User: The target is a pyridoxamine 5'-phosphate oxidase N-terminal domain-containing protein from Mycobacteriaceae.

Target sequence: MKNHPVTFEVVLGHLRKRTFAVLSTTDEEGKPCSAGVNYRVSELGGAVSIFVMTRRHLKKARNVVRLSRVSLVVPLPRRLLWFLPPATLQLSGHAKILDWTDDEGRDALRQFWIGRRILKAYEESYRRGETRNCFLKITPDPAINTYMVGSNIWQLRNHMESGAAKVIDPRGNI

Starting minibinder: SKLDEFLEEQVSKDAGYPFLPIDQILAEAEEKGLTTPEEQEAYLDANMDRLIKMAKANEGIDKANR

Structure prediction before any mutation:
């Protein structure tokens, strides 16, 4: 059985492919708050960012304005090996609020046909007077933790710790 | 389209749309060997009613997390 190291390009491939993550933020009492979000990846200028469409009054956005440190867990469902522990990407980073007219965020959405439909709907809401639409732009830390990525079943039965890896963005997004 | 009508309805609400469980449907497409962007878009389009139904079911969960 061959085990190949998890590279940053493998991680980036998963980030590009998925659209769902669990976002964790911190409320005004210091308590963790988690919510499911849709996201898209931006790679403008070679720098990886993660964009989430939201509204300024919602808990996730208010929390980010108060404390920019966030985390994301991206689940990676398997096709055939449903009995193994789920594969995930786990990252931390800093989030900031951008207006919904931000070009990078809009370009990230346009790369996916459903994202184009979402953007169209939000443009219509703006024409009707909605002013609260915004992006969360998440800049990941260079180190991304992976679990159960690139492993095979035989290796995992003997060495479960081999399913975890820390993968570094070689370009230093910080 | 059904997706456009759904999204326009959702963005008129205070919170906007709930998250869309696209990855679940695309995992099915991958299991069926539909791996190109064109195949996956067609599979999502063919399963749009189910995507919308799942998204509506998630609205209660999303509201609880607001």
């Amino acid at each position: 059985m061959k085990n190949h190291p998890v590279t940053f390009e493998v991680v980036l491939g998963h980030l590009r492919k998925r659209t769902f993550a669990v976002l964790s933020t911190t409320d005004e009492e210091g308590k963790p708050c988690s919510a499911g979000v849709n996201y898209r990846v931006s790679e403008l200028g070679g720098a990886v960012s993660i964009f989430v469409m939201t509204r300024r009054h919602l808990k996730k956005a208010r929390n980010v304005v108060r404390l920019s440190r966030v985390s994301l867990v991206v689940p990676l469902p398997r096709r055939l090996l449903w009995f193994l522990p789920p594969a995930t990407l786990q990252l931390s980073g800093h989030a900031k609020i951008l207006d919904w007219t931000d070009d990078e965020g809009r370009d990230a959405l346009r790369q996916f046909w459903i994202g184009r439909r979402i953007l169209k709907a939000y443009e219509e809401s703006y024409r009707r007077g909605e002013t609260r639409n915004c992006f969360l732009k998440i800049t990941p830390d260079p180190a991304i933790n992976t679990y159960m990525v690139g492993s095979n079943i035989w290796q995992l039965r003997n060495h479960m710790e081999s399913g975890a890896a820390k993968v570094i963005d070689p370009r230093g997004n910080i | 389209s059904k997706l456009d009508e759904f999204l326009e309805e959702q963005v008129s609400k205070d919170a906007g749309y709930p998250f869309l469980p696209i990855d679940q449907i695309l995992a099915e497409a991958e299991e069926k060997g539909l791996t190109t962007p064109e195949e996956q878009e067609a599979y999502l389009d063919a399963n749009m009613d189910r995507l919308i139904k799942m998204a509506k079911a998630n609205e209660g969960i999303d509201k609880a997390n607001r």

Model: All structures and binding outcomes here are computed predictions, not measurements.

User: The first step makes binder mutations p.Glu30Ala in helix 2 and p.Arg50Glu and p.Ile52Val in helix 3. Only Glu30 has steady contacts: salt bridges to target Lys17 and Arg18, and a backbone hydrogen bond to target Arg79. What happens?

Model: Computed binding goes down sharply. Ala30 loses those contacts and the binder shifts. Removing an acid beside basic residues may be costly, though no mutation is isolated. The starting design remains the template, the best so far.

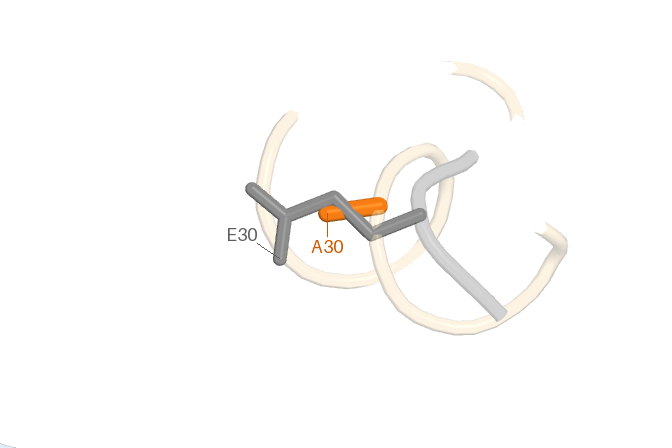
Binder p.Glu30Ala, with the old side chain gray and the new orange; target residues, otherwise blue, are too distant to appear. Throughout, dashed lines are the polar contacts of just the one model drawn; the description keeps to bonds found in a majority of the models.

User: In helix 2, Leu20 makes a backbone hydrogen bond to target Asn38. What about p.Leu20Asn?

Model: It is predicted to boost binding and enters the template. Asn20 rests against target Phe20, and the binder shifts, bringing its Glu8 against target Ala121 and Glu124. The gain may reflect this repositioning more than polarity itself.

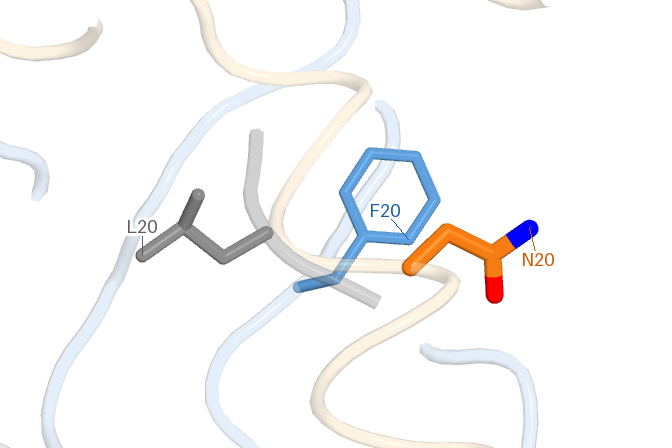
Binder p.Leu20Asn with target Phe20.

User: Next come p.Glu8Arg in helix 1, p.Asn20Leu, and p.Arg66Gln at the tail. Glu8 and Asn20 have those new contacts, while Arg66 grazes target Leu58 and Lys59.

Model: Computed binding falls steeply, so the template stays. Arg8 pairs with target Glu124, Gln66 bonds backbone to backbone with target Lys59, and Leu20 returns to target Asn38 as the binder moves. Undoing the previous repositioning may be responsible.

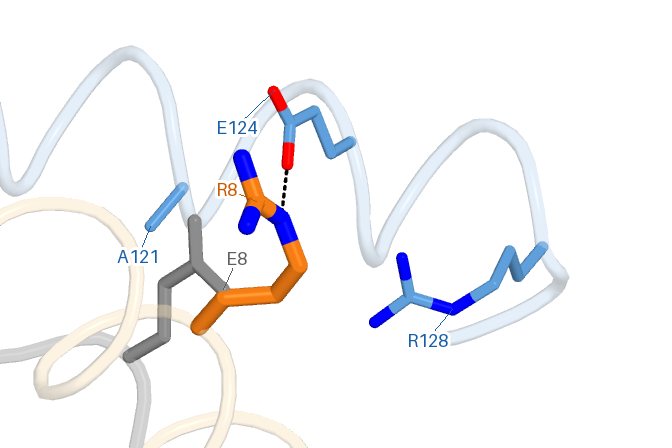
Binder p.Glu8Arg with target Ala121, Glu124 and Arg128.

User: And p.Arg66Gln alone, at that loosely touching tail?

Model: Predicted binding is about the same, and the template keeps Arg66. Glutamine also just brushes target Leu58 and Lys59, so the tail probably contributes little.

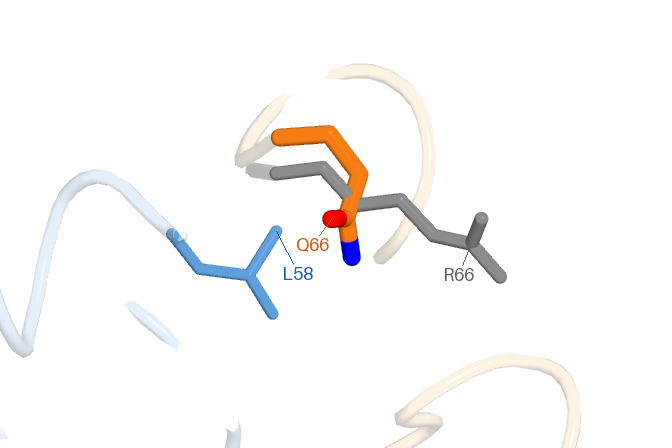
Binder p.Arg66Gln with target Leu58.

User: What about p.Glu8Arg and p.Ser12Glu in helix 1, with p.Pro18Ala in helix 2? Glu8 touches target Ala121 and Glu124, Ser12 makes a backbone hydrogen bond to target Arg55, and Pro18 has no steady partner.

Model: Computed binding goes up, and all three join the template. Arg8 forms a salt bridge with target Glu124, although near the like-charged target Arg128. Glu12 keeps the backbone bond, and Ala18 stays unengaged. The new charge pair may help, but the credit cannot be divided.

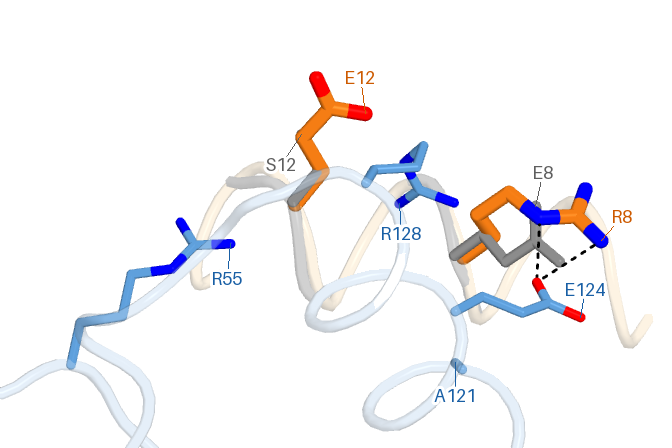
Binder p.Glu8Arg and p.Ser12Glu with target Arg55, Ala121, Glu124 and Arg128.

User: Asn20 still lies against target Phe20. What does p.Asn20Leu do by itself?

Model: It is predicted to diminish binding greatly and is dropped. Leu20 only skims target Asn38, and binder Tyr17 loses its packing against target Phe20 and Gly36. In this template, leucine seems to unseat the neighboring part of helix 2.

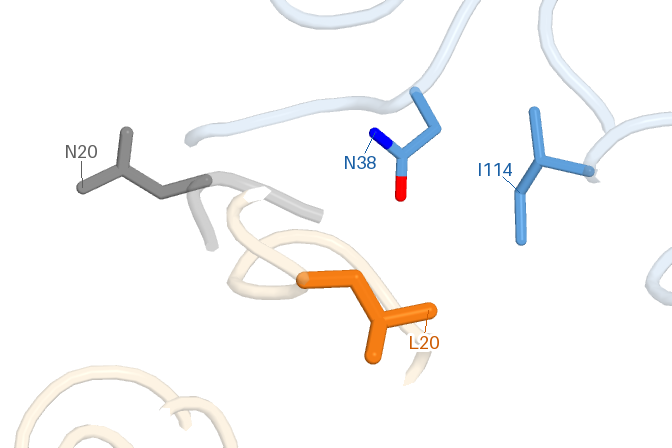
Binder p.Asn20Leu with target Asn38 and Ile114.

User: Next door, Pro21 has no lasting target contact. How does p.Pro21His fare?

Model: Computed binding holds level, leaving the template unchanged. A few contacts rearrange elsewhere, but His21 finds no partner either, which probably explains the indifference.

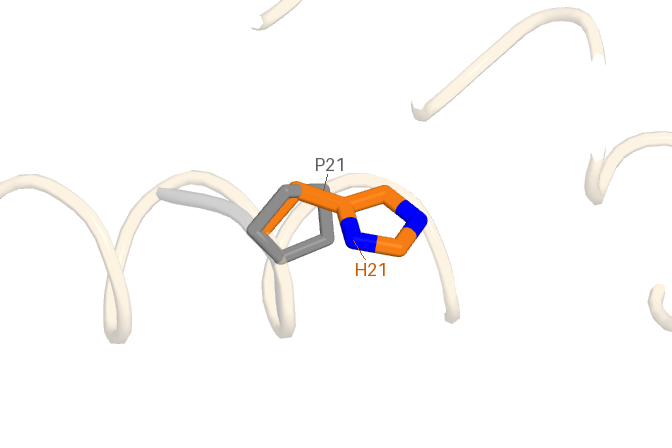
Binder p.Pro21His, with no target residue near enough to draw.

User: Consider p.Asp14Phe, p.Glu31Lys and p.Asp62His. Loop residue Asp14 hydrogen-bonds to target Thr54, touches target Leu58 and pairs with target Lys60. In helix 2, Glu31 lies along the target's Arg78 to Leu81, hydrogen-bonding to the backbone. In helix 3, Asp62 grazes target Gly36.

Model: Computed binding goes down, and none is kept. Phe14 lies against target Met53, Thr54, Arg55 and Leu58, Lys31 bonds only to the backbone of target Arg78, and His62 has no steady contact. The added packing may not repay the lost polar bonds, though the individual effects are unknown.

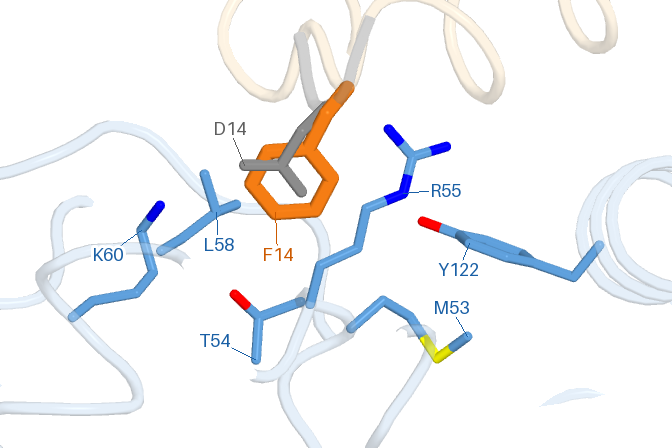
Binder p.Asp14Phe with target Met53, Thr54, Arg55, Leu58 and Lys60.

User: In the current template, Arg66 sits near target Arg55, another positive charge. What does p.Arg66Gln do here?

Model: Predicted binding hardly moves, so Arg66 stays. Gln66 touches target Leu58 and bonds to the backbone of target Lys59, but lost packing at the target's Arg78 to Leu80 may offset that.

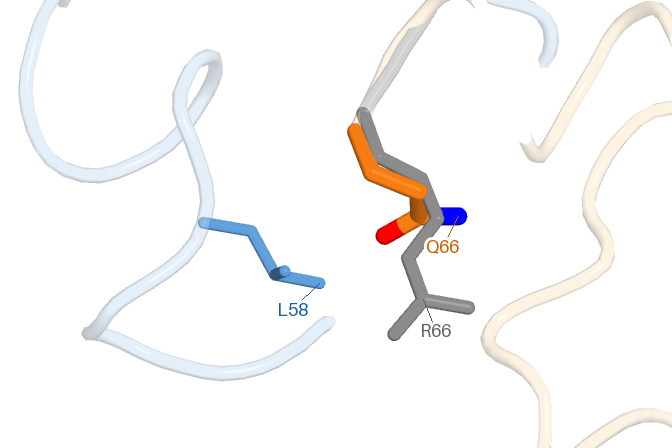
Binder p.Arg66Gln beside target Leu58.

User: And p.Asp49Glu, at a helix 3 position without steady target contact?

Model: Computed binding is essentially unchanged, as is the template. Glu49 keeps the charge and gains no partner, so the interface presumably feels little difference.

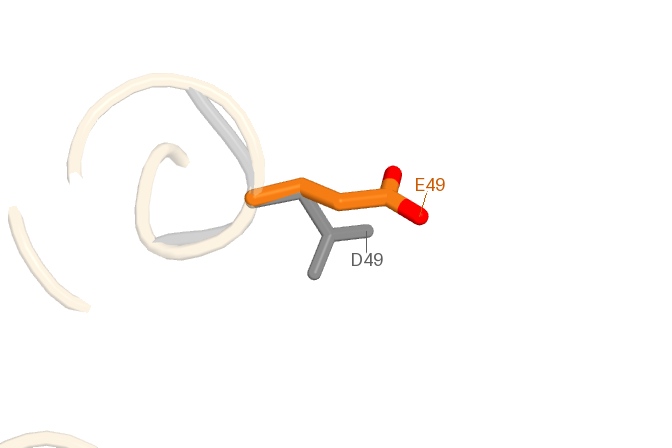
Binder p.Asp49Glu, with no target residue within drawing range.

User: Glu12 bonds through its backbone to target Arg55. What follows from p.Glu12Ala?

Model: Predicted binding stays about level, and the template retains Glu12. Alanine makes the same bond, suggesting that the backbone does the work here.

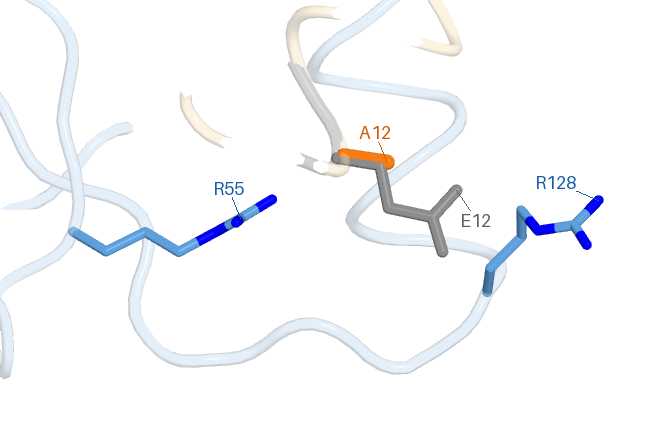
Binder p.Glu12Ala with target Arg55 and Arg128.

User: This step combines p.Asn20Leu, p.Pro21His, p.Gly60Pro and p.Arg66Gln. Asn20 touches target Phe20 and Arg66 is near target Arg55, while Pro21 and helix 3's Gly60 lack steady contacts.

Model: Together they are predicted to boost binding, and all four enter the template. Leu20 now packs against target Phe20, Gln66 bonds to the backbone of target Lys59, and binder Glu12 gains a salt bridge to target Arg55. His21 and Pro60 have no steady contacts, but removing one proline and adding another may alter the backbone enough to accommodate leucine. The contacts do not settle which mutation matters.

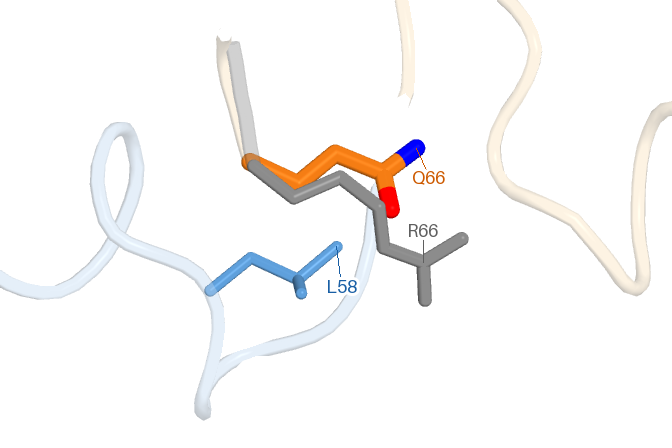
Binder p.Arg66Gln shown with target Leu58.

User: What about p.Glu12Ile, with p.Glu41Val and p.Asn65Ala in helix 3? Glu12 has that salt bridge, Glu41 touches target Trp113 and pairs with target Arg117, and Asn65 meets target Ala35.

Model: Computed binding drops far, and the template stands. Ile12 keeps the backbone bond and Val41 the tryptophan contact, but both salt bridges vanish, and Ala65 makes only glancing contacts. Losing two acids that face arginines is a plausible cause.

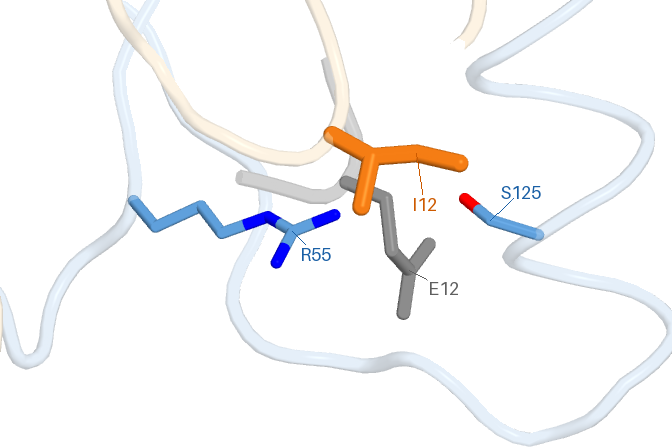
Binder p.Glu12Ile with target Arg55 and Ser125.

User: Leu44 in helix 3 also leans on target Trp113. How does p.Leu44Ala do?

Model: There is little change in predicted binding, and Leu44 stays. Alanine scarcely reaches the ring, so this contact seems dispensable, perhaps because other binder residues also cover it.

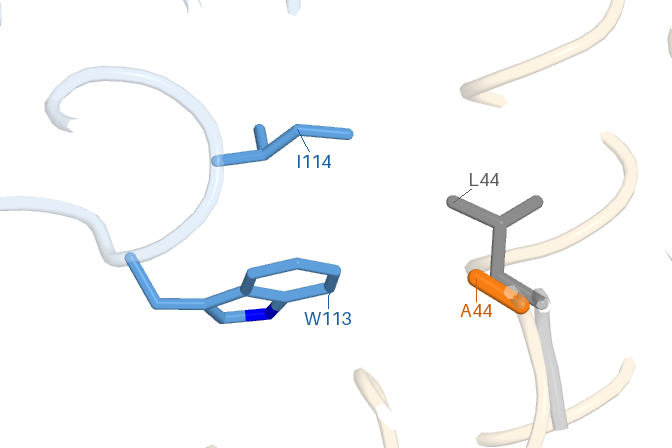
Binder p.Leu44Ala with target Trp113 and Ile114.

User: Glu31 touches target Arg79 and Leu80 and hydrogen-bonds to their backbone. What about p.Glu31His?

Model: Computed binding is much the same, so the mutation is not carried forward. His31 keeps only the packing against target Leu80, suggesting those hydrogen bonds are not essential in this template.

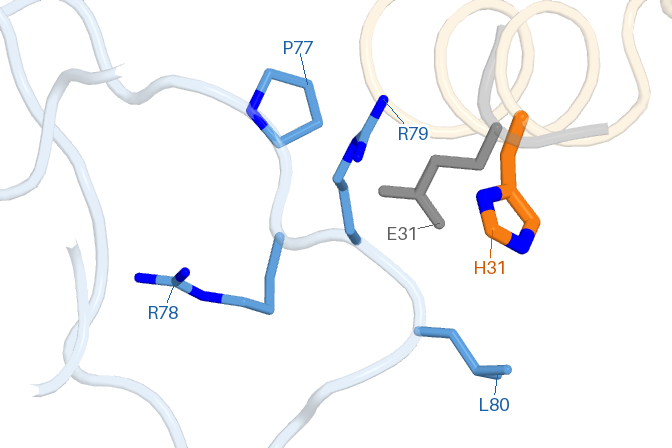
Binder p.Glu31His with target Pro77, Arg78, Arg79 and Leu80.

User: Now take p.Glu12Lys with p.Phe19Leu, p.Asp23Ala and p.Glu30Arg in helix 2. Glu12 pairs with target Arg55, and Glu30 with target Arg18. Phe19 nestles among target Thr19, Phe20, Asn38 and Ile118, while Asp23 hydrogen-bonds to target Thr19 and Phe20.

Model: They are predicted to diminish binding severely, and the template is retained. The binder cannot be placed reliably, so its new contacts are unknown. Two charge reversals, a lost aromatic ring and lost hydrogen bonds could each contribute.

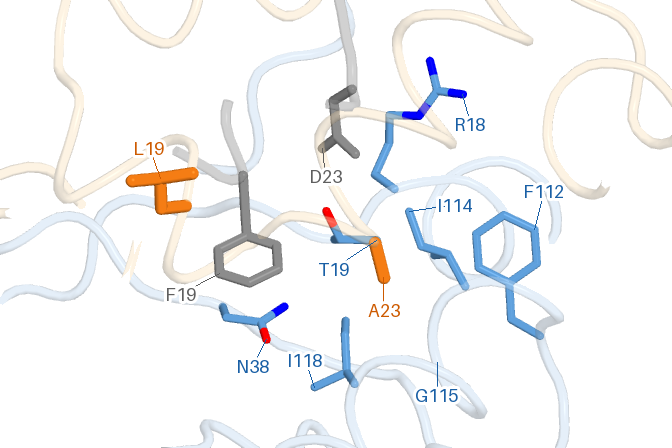
Binder p.Asp23Ala and p.Phe19Leu, overlaid on the template's pose, with target Arg18, Thr19, Asn38, Phe112, Ile114 and Ile118.

User: Which design comes out best?

Model: The template from step twelve, whose predicted binding is far above the start's. It carries p.Glu8Arg, p.Ser12Glu, p.Pro18Ala, p.Pro21His, p.Gly60Pro and p.Arg66Gln, and its interface is modelled with confidence.

Final sequence: SKLDEFLREQVEKDAGYAFLHIDQILAEAEEKGLTTPEEQEAYLDANMDRLIKMAKANEPIDKANQ

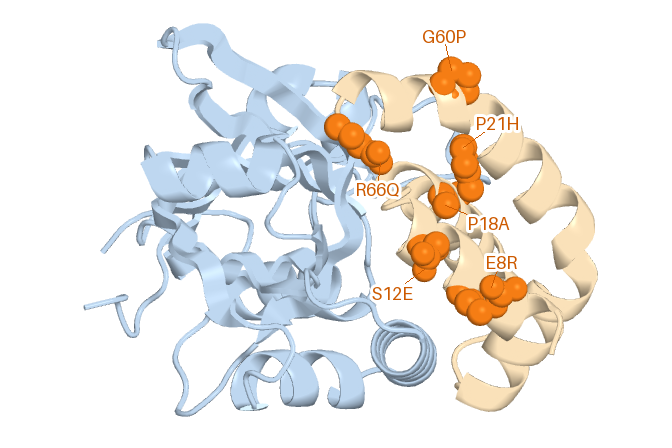
The final complex, with the target pale blue, the binder pale orange and side chains that differ from the start as orange spheres.

User: What does this target want from a binder?

Model: The predictions favor acids facing its basic residues: binder Asp4 and Glu41 at target Arg117, and binder Glu12, Asp14 and Glu30 at target Arg55, Lys60 and Arg18, respectively. They also favor keeping the binder's aromatic Tyr17 and Phe19 against target Phe20, its Asp23 bonded to the backbone there, and its nonpolar Leu7 and Val11 along the target helix bearing Ile118 and Tyr122. That evidence comes mostly from contacts and grouped mutations, and Glu12 is replaceable before its salt bridge forms.

Binder position 20 does best when it reaches target Phe20, with asparagine or leucine depending on the surrounding sequence. Binder positions 21, 31, 44, 49 and 66 tolerate the single mutations tried. The predictions argue against removing or reversing several interface acids at once, or pulling helix 2 away from target Phe20.